Our target is a bacterial protein of the PqqD family, and the binder is a nanobody, numbered sequentially along its chain.

Target sequence: MSRKSGIKKEDQGMKQITLDTIVRKNDDIFTGAIDNETVAMSIQSGKYYQLNKTGSRILALLDHPRSIRELCEAIQGNYKMDYDVCQNDILEFMQEMANKNLILTV

Starting nanobody: QVQLQESGGGLVQPGGSLRLSCAASGRISGRDALSWFRQAPGKEREFVAVARWRGDSVFYADSVQGRFTVSRDDAKNTVYLQMNSLKPEDTAVYYCAIWVVTSGSTGPLYWGQGTQVTVSA

Predicted structure:
């Protein structure tokens, strides 16, 4: 009757990210430069994604697990943005990264 | 720190075969990944295949699945791309690239210089 364990992998990418969520880089994801653009590559699927500057900086900050709040604070220092707008933008972006398995919740 | 040299490109008729080689110098870990990309004139570089050095699984782009095979020779630090049933659409400069893992984080991506493959009637 443990059908919910089979859904676990799919739900990992669909979990709601909050400011207190701890995330880490997915070890199966490689990043690098292609034609002056940063890309993230999944070795297990052969998929790759183009990263903007924010995504590239976030992955660089995940040399160890961090909360979304910590990431927002680190990013916000480099951006002259309204605090609430920055947090919402980061949350949305982090949810997208989690959905693509570029990051994982701890 | 890693240098890559592709070879084996050339001119071939549709339906023909070529084997590309990618010789690597420098230290390569079993956790590192090696990939093949290609770039046709006027197009962006596109993924062809990827594998870890120590792993049996290779992932191929849909356009080459069943026609291209990756293999490696660990003693020579060389990866091969066997290309069969070649089509004019396979015409491109083929690049190998290695994704180096350092201390549990992603490291730099190193590229070879490319080798031209031309499939023409």
């Amino acid at each position: 009757m443990s059908r919910k364990s089979g859904i676990k992998k799919e739900d990992q990418g669909m979990k709601q990210i909050t400011l207190d969520t701890i995330v880490r880089k997915n070890d199966d994801i490689f990043t690098g430069a292609i034609d002056n653009e940063t890309v993230a590559m999944s070795i297990q699927s052969g998929k790759y994604y183009q990263l903007n500057k924010t995504g590239s900086r976030i992955l660089a900050l995940l040399d160890h697990p961090r909360s979304i709040r910590e990431l927002c604070e680190a990013i916000q220092g480099n951006y002259k943005m309204d605090y609430d707008v920055c947090q919402n933008d980061i949350l949305e972006f982090m949810q997208e990264m989690a959905n693509k398995n570029l990051i994982l919740t701890v | 720190q890693v240098q890559l040299q592709e070879s084996g490109g050339g001119l071939v008729q549709p339906g023909g075969s070529l084997r590309l080689s990618c010789a690597a110098s420098g230290r390569i870990s079993g956790r590192d990944a090696l990939s093949w990309f290609r770039q046709a004139p006027g197009k962006e570089r596109e993924f062809v295949a990827v594998a870890r050095w120590r792993g049996d699984s290779v992932f191929y782009a849909d356009s080459v699945q069943g026609r291209f095979t990756v293999s490696r020779d660990d003693a020579k630090n060389t990866v091969y791309l066997q290309m069969n049933s070649l089509k004019p659409e396979d015409t491109a400069v083929y690049y190998c690239a290695i994704w180096v893992v350092t201390s549990g984080s992603t490291g730099p991506l190193y590229w070879g210089q490319g080798t031209q493959v031309t499939v023409s009637a």

The site spans several of the target's strands, the adjoining loops and part of a helix. It offers hydrophobic side chains such as Phe30, Ile34, Met41 and Ile43, alongside the charged Lys25, Asp27 and Asp28. All the structures and outcomes we will see are computed, and none has been measured. Each trial modifies the working design, the best one so far.

## Trial 1: Val100Leu

We begin by lengthening a hydrophobic side chain in the nanobody's CDR3. The starting design cannot be placed reliably on the target, so Val100 has no contacts we can name.

The calculation favors the change, and this becomes the working design. Leu100 makes no consistent contact with the target, so contacts do not explain the gain. It may help shape the loop.

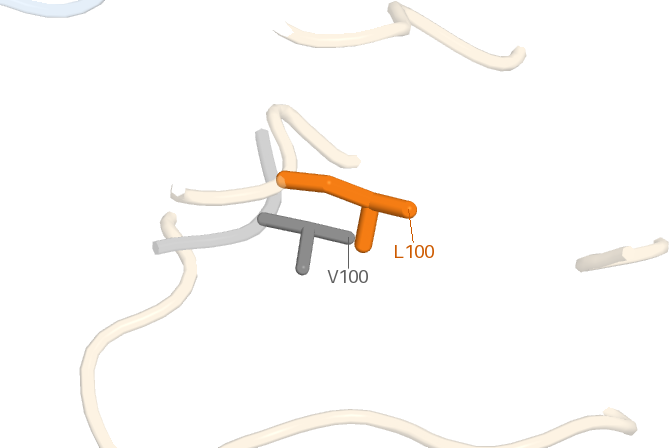
Val100Leu, with the old side chain gray and the new one orange; target residues, blue in these close-ups, are too distant to appear here. Dashes in these pictures mark polar contacts in a single prediction; the text goes by what most predictions agree on, which may be fewer bonds.

## Trial 2: Asp32Val/Val50Phe

The nanobody's Asp32, in CDR1, grazes target Phe30. Its Val50, in CDR2, rests against target Met41 and Ile43.

This pair is strongly disfavored, and the modelled complex becomes uncertain. A phenyl ring may be too large for the valine's space, although removing the aspartate's charge could also matter.

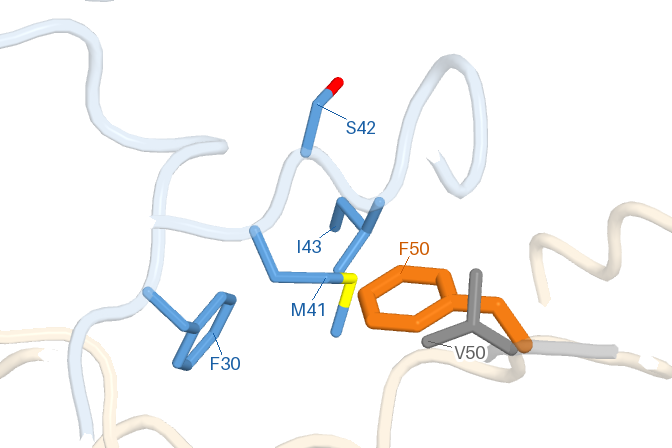
Val50Phe with target Phe30, Met41, Ser42 and Ile43.

## Trial 3: Arg52Ser/Val101Glu

Arg52, in CDR2, forms a salt bridge with target Asp28, hydrogen-bonds to the backbone of Asp27, and lies against Phe30 and Ile43. The nanobody's Val101, in CDR3, also meets Phe30.

The calculation strongly disfavors the variant and finds no reliable placement for it. Together the changes remove a positive charge and add a negative one near an acidic target loop, a plausible mismatch.

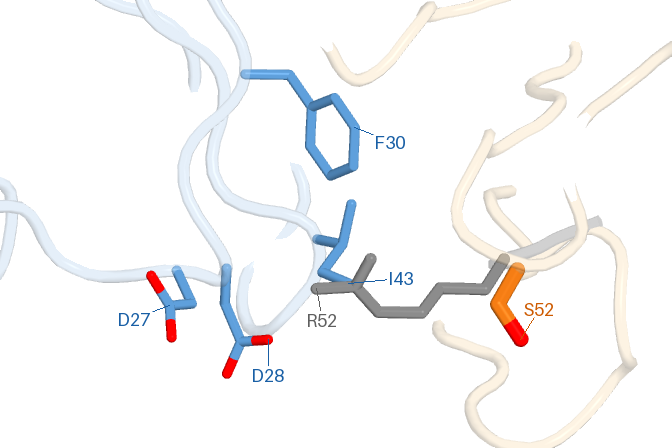
Arg52Ser with target Asp27, Asp28, Phe30 and Ile43.

## Trial 4: Trp99Gln/Val101Leu

Both positions are in CDR3. Trp99 covers target Phe30, Thr31, Gly32 and Met41, with Val101 touching Phe30.

The variant is heavily disfavored, leaving no dependable picture of the interface. Polar glutamine probably cannot replace the broad face of tryptophan, though we cannot separate its effect from the leucine's.

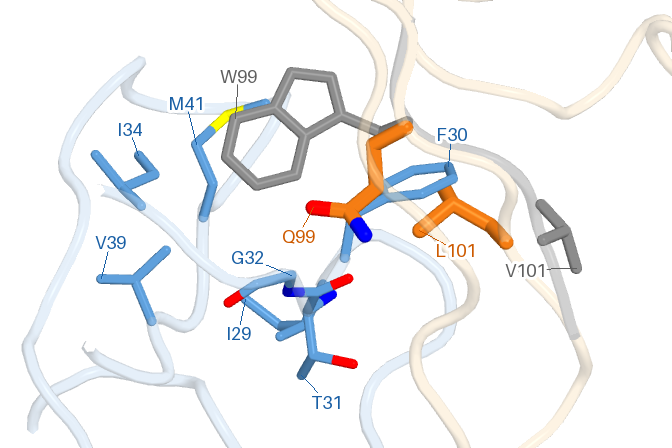
Trp99Gln/Val101Leu with target residues including Phe30, Thr31, Gly32 and Met41.

## Trial 5: Gly104Ala/Ser105Ala

Further along CDR3, Gly104 brushes target Lys25, Ala60 and Asp63, while Ser105 lightly touches Lys25 and Thr31.

The two alanines are disfavored, and the docking is unresolved. Such light contacts explain little. Perhaps the loop needs glycine's backbone freedom to turn here.

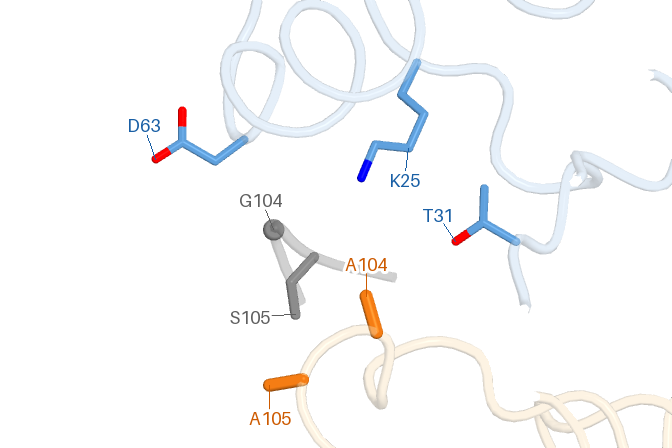
Gly104Ala/Ser105Ala with target Lys25, Thr31 and Asp63.

## Trial 6: Arg52Phe/Thr106Ser

An aromatic ring replaces the nanobody arginine that reaches target Asp27, Asp28, Phe30 and Ile43. In CDR3, Thr106, which sits against target Thr31 and Gly32, loses a methyl group.

The calculation disfavors this combination and cannot settle its position. Phenylalanine could offer hydrophobic contact, but neither the salt bridge nor the side-chain hydrogen bond. The smaller serine may cost some contact too.

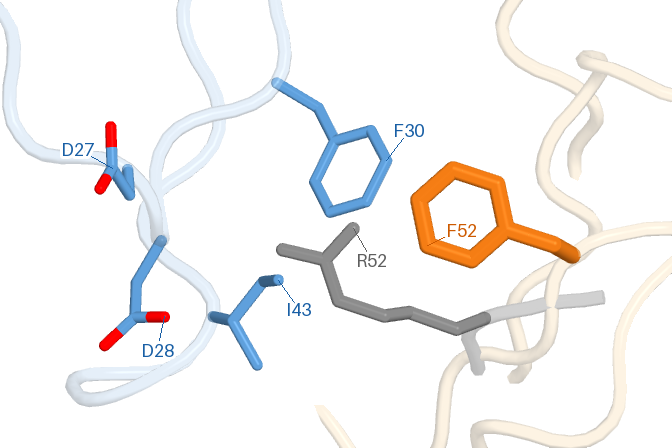
Arg52Phe with target Asp27, Asp28, Phe30 and Ile43.

## Trial 7: Trp99Ile/Thr106Asp

Here isoleucine replaces the CDR3 tryptophan lying over target Phe30 to Gly32 and Met41. Aspartate replaces the threonine beside target Thr31 and Gly32.

The pair is strongly disfavored, with no trustworthy arrangement of the chains. Isoleucine covers less surface, and aspartate brings charge against uncharged residues. Either could be responsible.

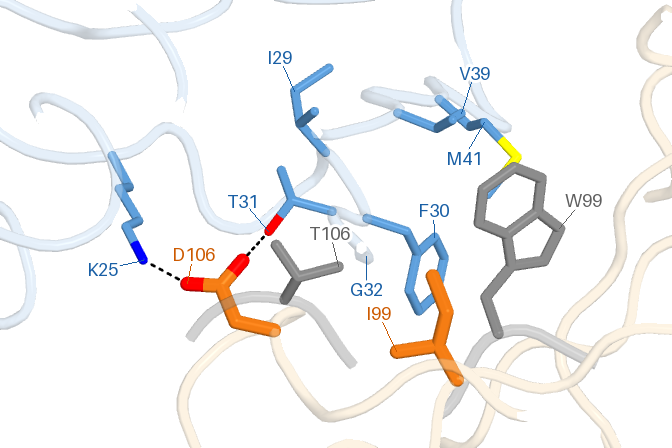
Trp99Ile/Thr106Asp with target residues including Phe30, Thr31, Gly32 and Met41.

## Trial 8: Phe59Leu/Thr106Arg

Phe59, in CDR2, lies along the target's turn at Gln44, Ser45 and Gly46. The second change puts a long, positive side chain where the nanobody's Thr106 meets target Thr31 and Gly32.

This variant is disfavored, and its contacts cannot be assigned. A flat ring may suit that turn better than branched leucine, or arginine may crowd the strand.

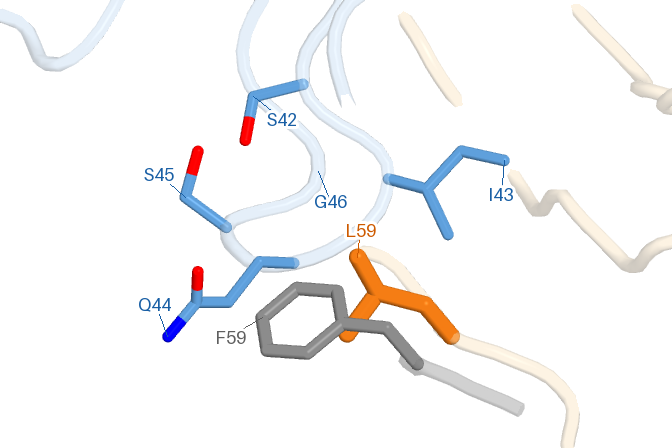
Phe59Leu with target Ser42, Ile43, Gln44, Ser45 and Gly46.

## Trial 9: Val101Phe/Leu109Met

Both of these CDR3 positions stay hydrophobic. Val101 touches target Phe30, and Leu109 touches target Gly32 and Ile34.

The calculation favors the pair, so both join Leu100 in the working design. Phe101 keeps the contact with target Phe30 and also reaches Asp27, while Met109 lies against target Gly32 and Ala33. The nanobody's framework Trp111 gains a hydrogen bond to the backbone of target Ala33 but leaves Ile34, and its Arg52 no longer rests on Phe30.

The larger ring may cover more surface, and flexible methionine may let Trp111 resettle. We cannot credit either change alone.

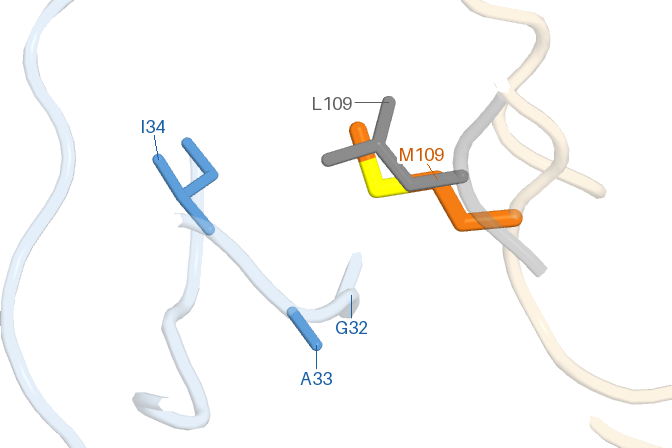
Leu109Met with target Gly32, Ala33 and Ile34.

## Trial 10: Arg52Gly/Ser103Glu

In the working design, Arg52 engages target Asp27, Asp28 and Ile43. Ser103, in CDR3, has no persistent partner on the target.

These changes are strongly disfavored, and the predicted placement becomes unreliable. Glycine removes the arginine's whole side chain, while glutamate adds negative charge. As with serine and phenylalanine at 52, the lost salt bridge is a likely contributor, though never tested alone.

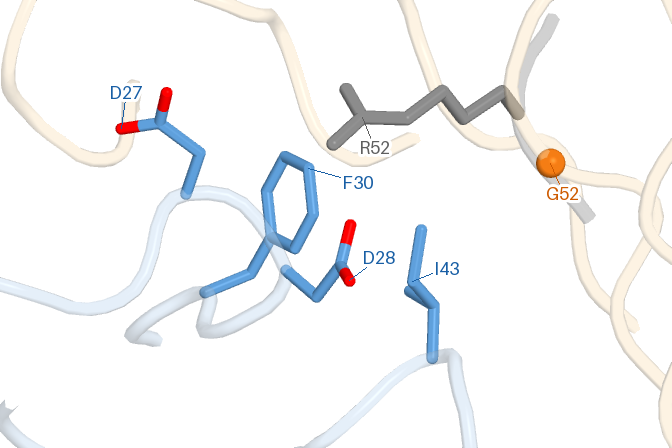
Arg52Gly with target Asp27, Asp28, Phe30 and Ile43.

## Trial 11: Ala33Thr/Phe59Val

The nanobody's Ala33, in CDR1, sits against target Phe30, and its Phe59 lines the target turn from Gln44 to Gly46. One side chain grows and the other shrinks.

The calculation comes out strongly against the pair, with no clear docking. Threonine may crowd Phe30, and valine may fall short of the turn.

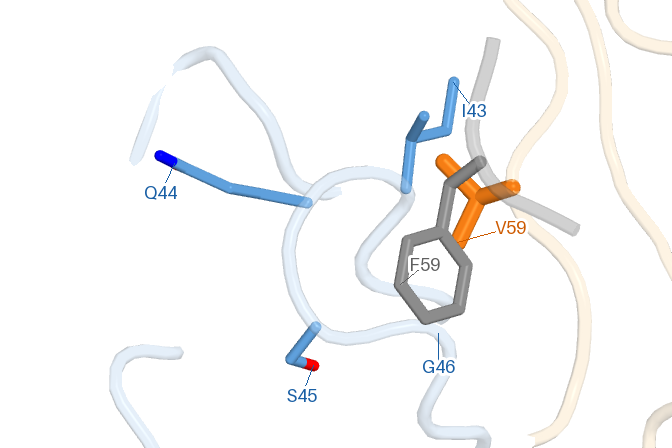
Phe59Val with target Ile43, Gln44, Ser45 and Gly46.

## Trial 12: Trp99Phe/Pro108Phe

The nanobody's Trp99 now contacts target Ile34 and Val39 as well as Phe30 to Gly32 and Met41. Pro108, also in CDR3, makes no regular target contact.

The variant is heavily disfavored and cannot be positioned with confidence. Phenylalanine may be too small at 99 despite being aromatic, but losing proline could also loosen the loop.

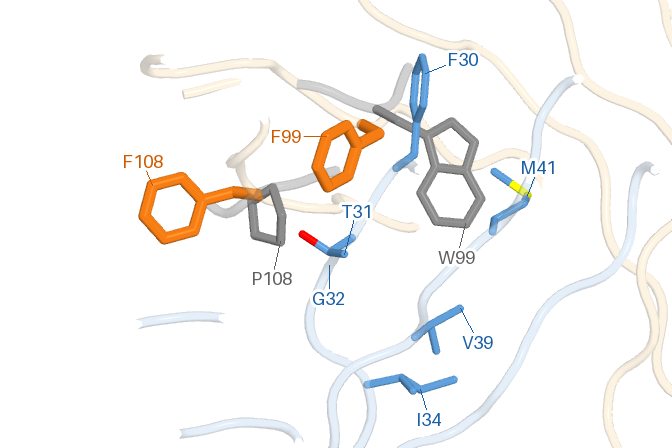
Trp99Phe/Pro108Phe with target Phe30, Thr31, Gly32, Ile34, Val39 and Met41.

## Trial 13: Ser103Arg/Ser105Gly

Neither of these CDR3 serines touches the target consistently in the working design. One gains length and positive charge, and the other loses its side chain.

The pair is favored by the calculation, and both changes are carried forward. Gly105 forms a backbone-to-backbone hydrogen bond with Leu59 in the target helix. Arg103 only skims target Lys25, Asp27 and Leu62, and the nanobody's Trp111 regains contact with Ile34.

Glycine may let the loop approach the helix more closely. Arginine could complement the nearby acidic residues, but it shows no salt bridge, and the two effects are not separated.

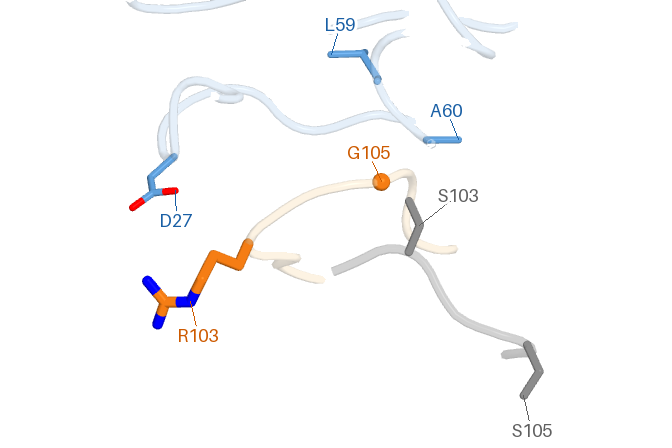
Ser103Arg/Ser105Gly with target Asp27, Leu59 and Ala60.

## Trial 14: Trp99Ile

This is a single change, to the CDR3 residue spanning target Phe30, Thr31, Gly32, Ile34, Val39 and Met41.

The calculation strongly disfavors it, and the complex loses definition. Here we can assign the loss to position 99. Being hydrophobic is apparently not enough: the patch seems to need tryptophan's broad ring system, which also fits the variants carrying glutamine and phenylalanine.

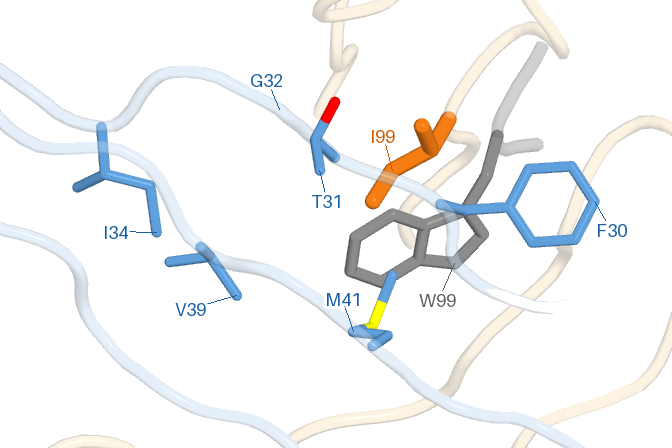
Trp99Ile with target Phe30, Thr31, Gly32, Ile34, Val39 and Met41.

## Trial 15: Ala33Asp/Phe59Leu

Aspartate replaces the CDR1 alanine that touches target Phe30. Leucine replaces the CDR2 ring alongside target Gln44, Ser45 and Gly46.

This combination is strongly disfavored, and no convincing complex emerges. Like threonine, aspartate is larger and more polar than alanine, which may suit Phe30 poorly. Both trials at nanobody position 33 also remove Phe59, so the cause remains shared or ambiguous.

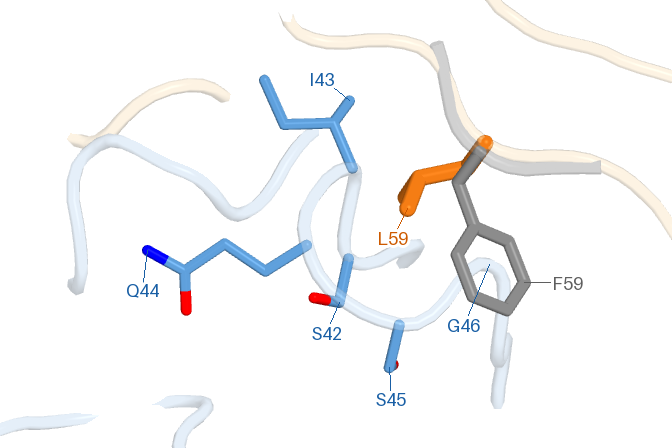
Phe59Leu with target Ser42, Ile43, Gln44, Ser45 and Gly46.

## Trial 16: Arg31Ser/Asp32Asn

These changes neutralize two neighbors in CDR1. Arg31 forms a salt bridge with target Asp27, while Asp32 makes only glancing contact with target Phe30.

The calculation strongly disfavors the pair and leaves the binding arrangement in doubt. Losing the salt bridge is the simplest explanation, although Asp32 may help organize CDR1, since the variant with valine there was also disfavored.

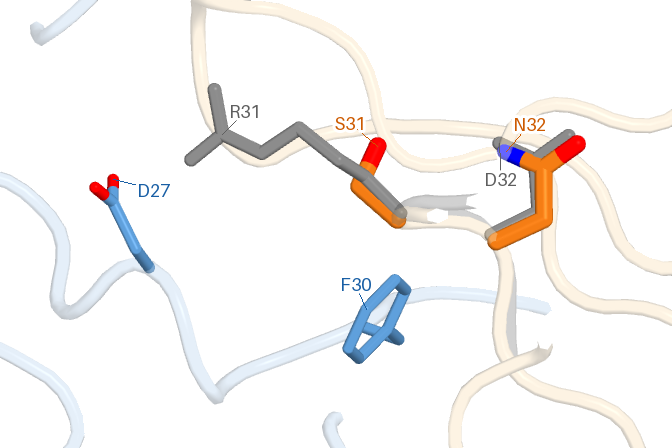
Arg31Ser/Asp32Asn with target Asp27 and Phe30.

## What the target asks of a binder

The best design is the one from trial 13, carrying Val100Leu/Val101Phe/Ser103Arg/Ser105Gly/Leu109Met. The calculation favors it strongly over the start, though its predicted interface has only moderate confidence.

Final nanobody: QVQLQESGGGLVQPGGSLRLSCAASGRISGRDALSWFRQAPGKEREFVAVARWRGDSVFYADSVQGRFTVSRDDAKNTVYLQMNSLKPEDTAVYYCAIWLFTRGGTGPMYWGQGTQVTVSA

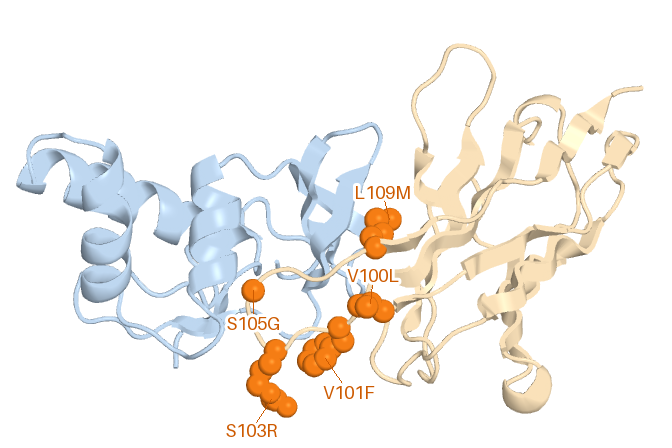
The final complex, with the target pale blue, the nanobody pale orange and the side chains that differ from the start as orange spheres.

The predictions favor broad aromatic coverage of the target strands around Phe30 and Met41, with nanobody Trp99 the best-supported requirement. Around it sit a small Ala33, a compact Val50, an aromatic Phe101 and a flexible Met109. Phe59 covers the target turn at Gln44 to Gly46. For the target's acidic loop, the predictions favor arginines: nanobody Arg31 for Asp27, and Arg52 for Asp28.

They also favor a CDR3 with Leu100 and Gly104 that can make backbone hydrogen bonds: Thr102 to target Lys25, Gly105 to Leu59, and Gly107 to Thr31, beside a compact Thr106. The framework contributes too. Phe37 meets target Ile34 and Tyr48, Phe47 meets Gly46, and Arg45 and Trp111 hydrogen-bond to target Asp35 and Ala33, respectively.

Above all, the predictions argue against shrinking nanobody Trp99. More tentatively, because the evidence comes from paired changes, they argue against removing Arg31, Arg52 or the ring at 59, enlarging positions 33 or 50, and adding acidic side chains at the interface.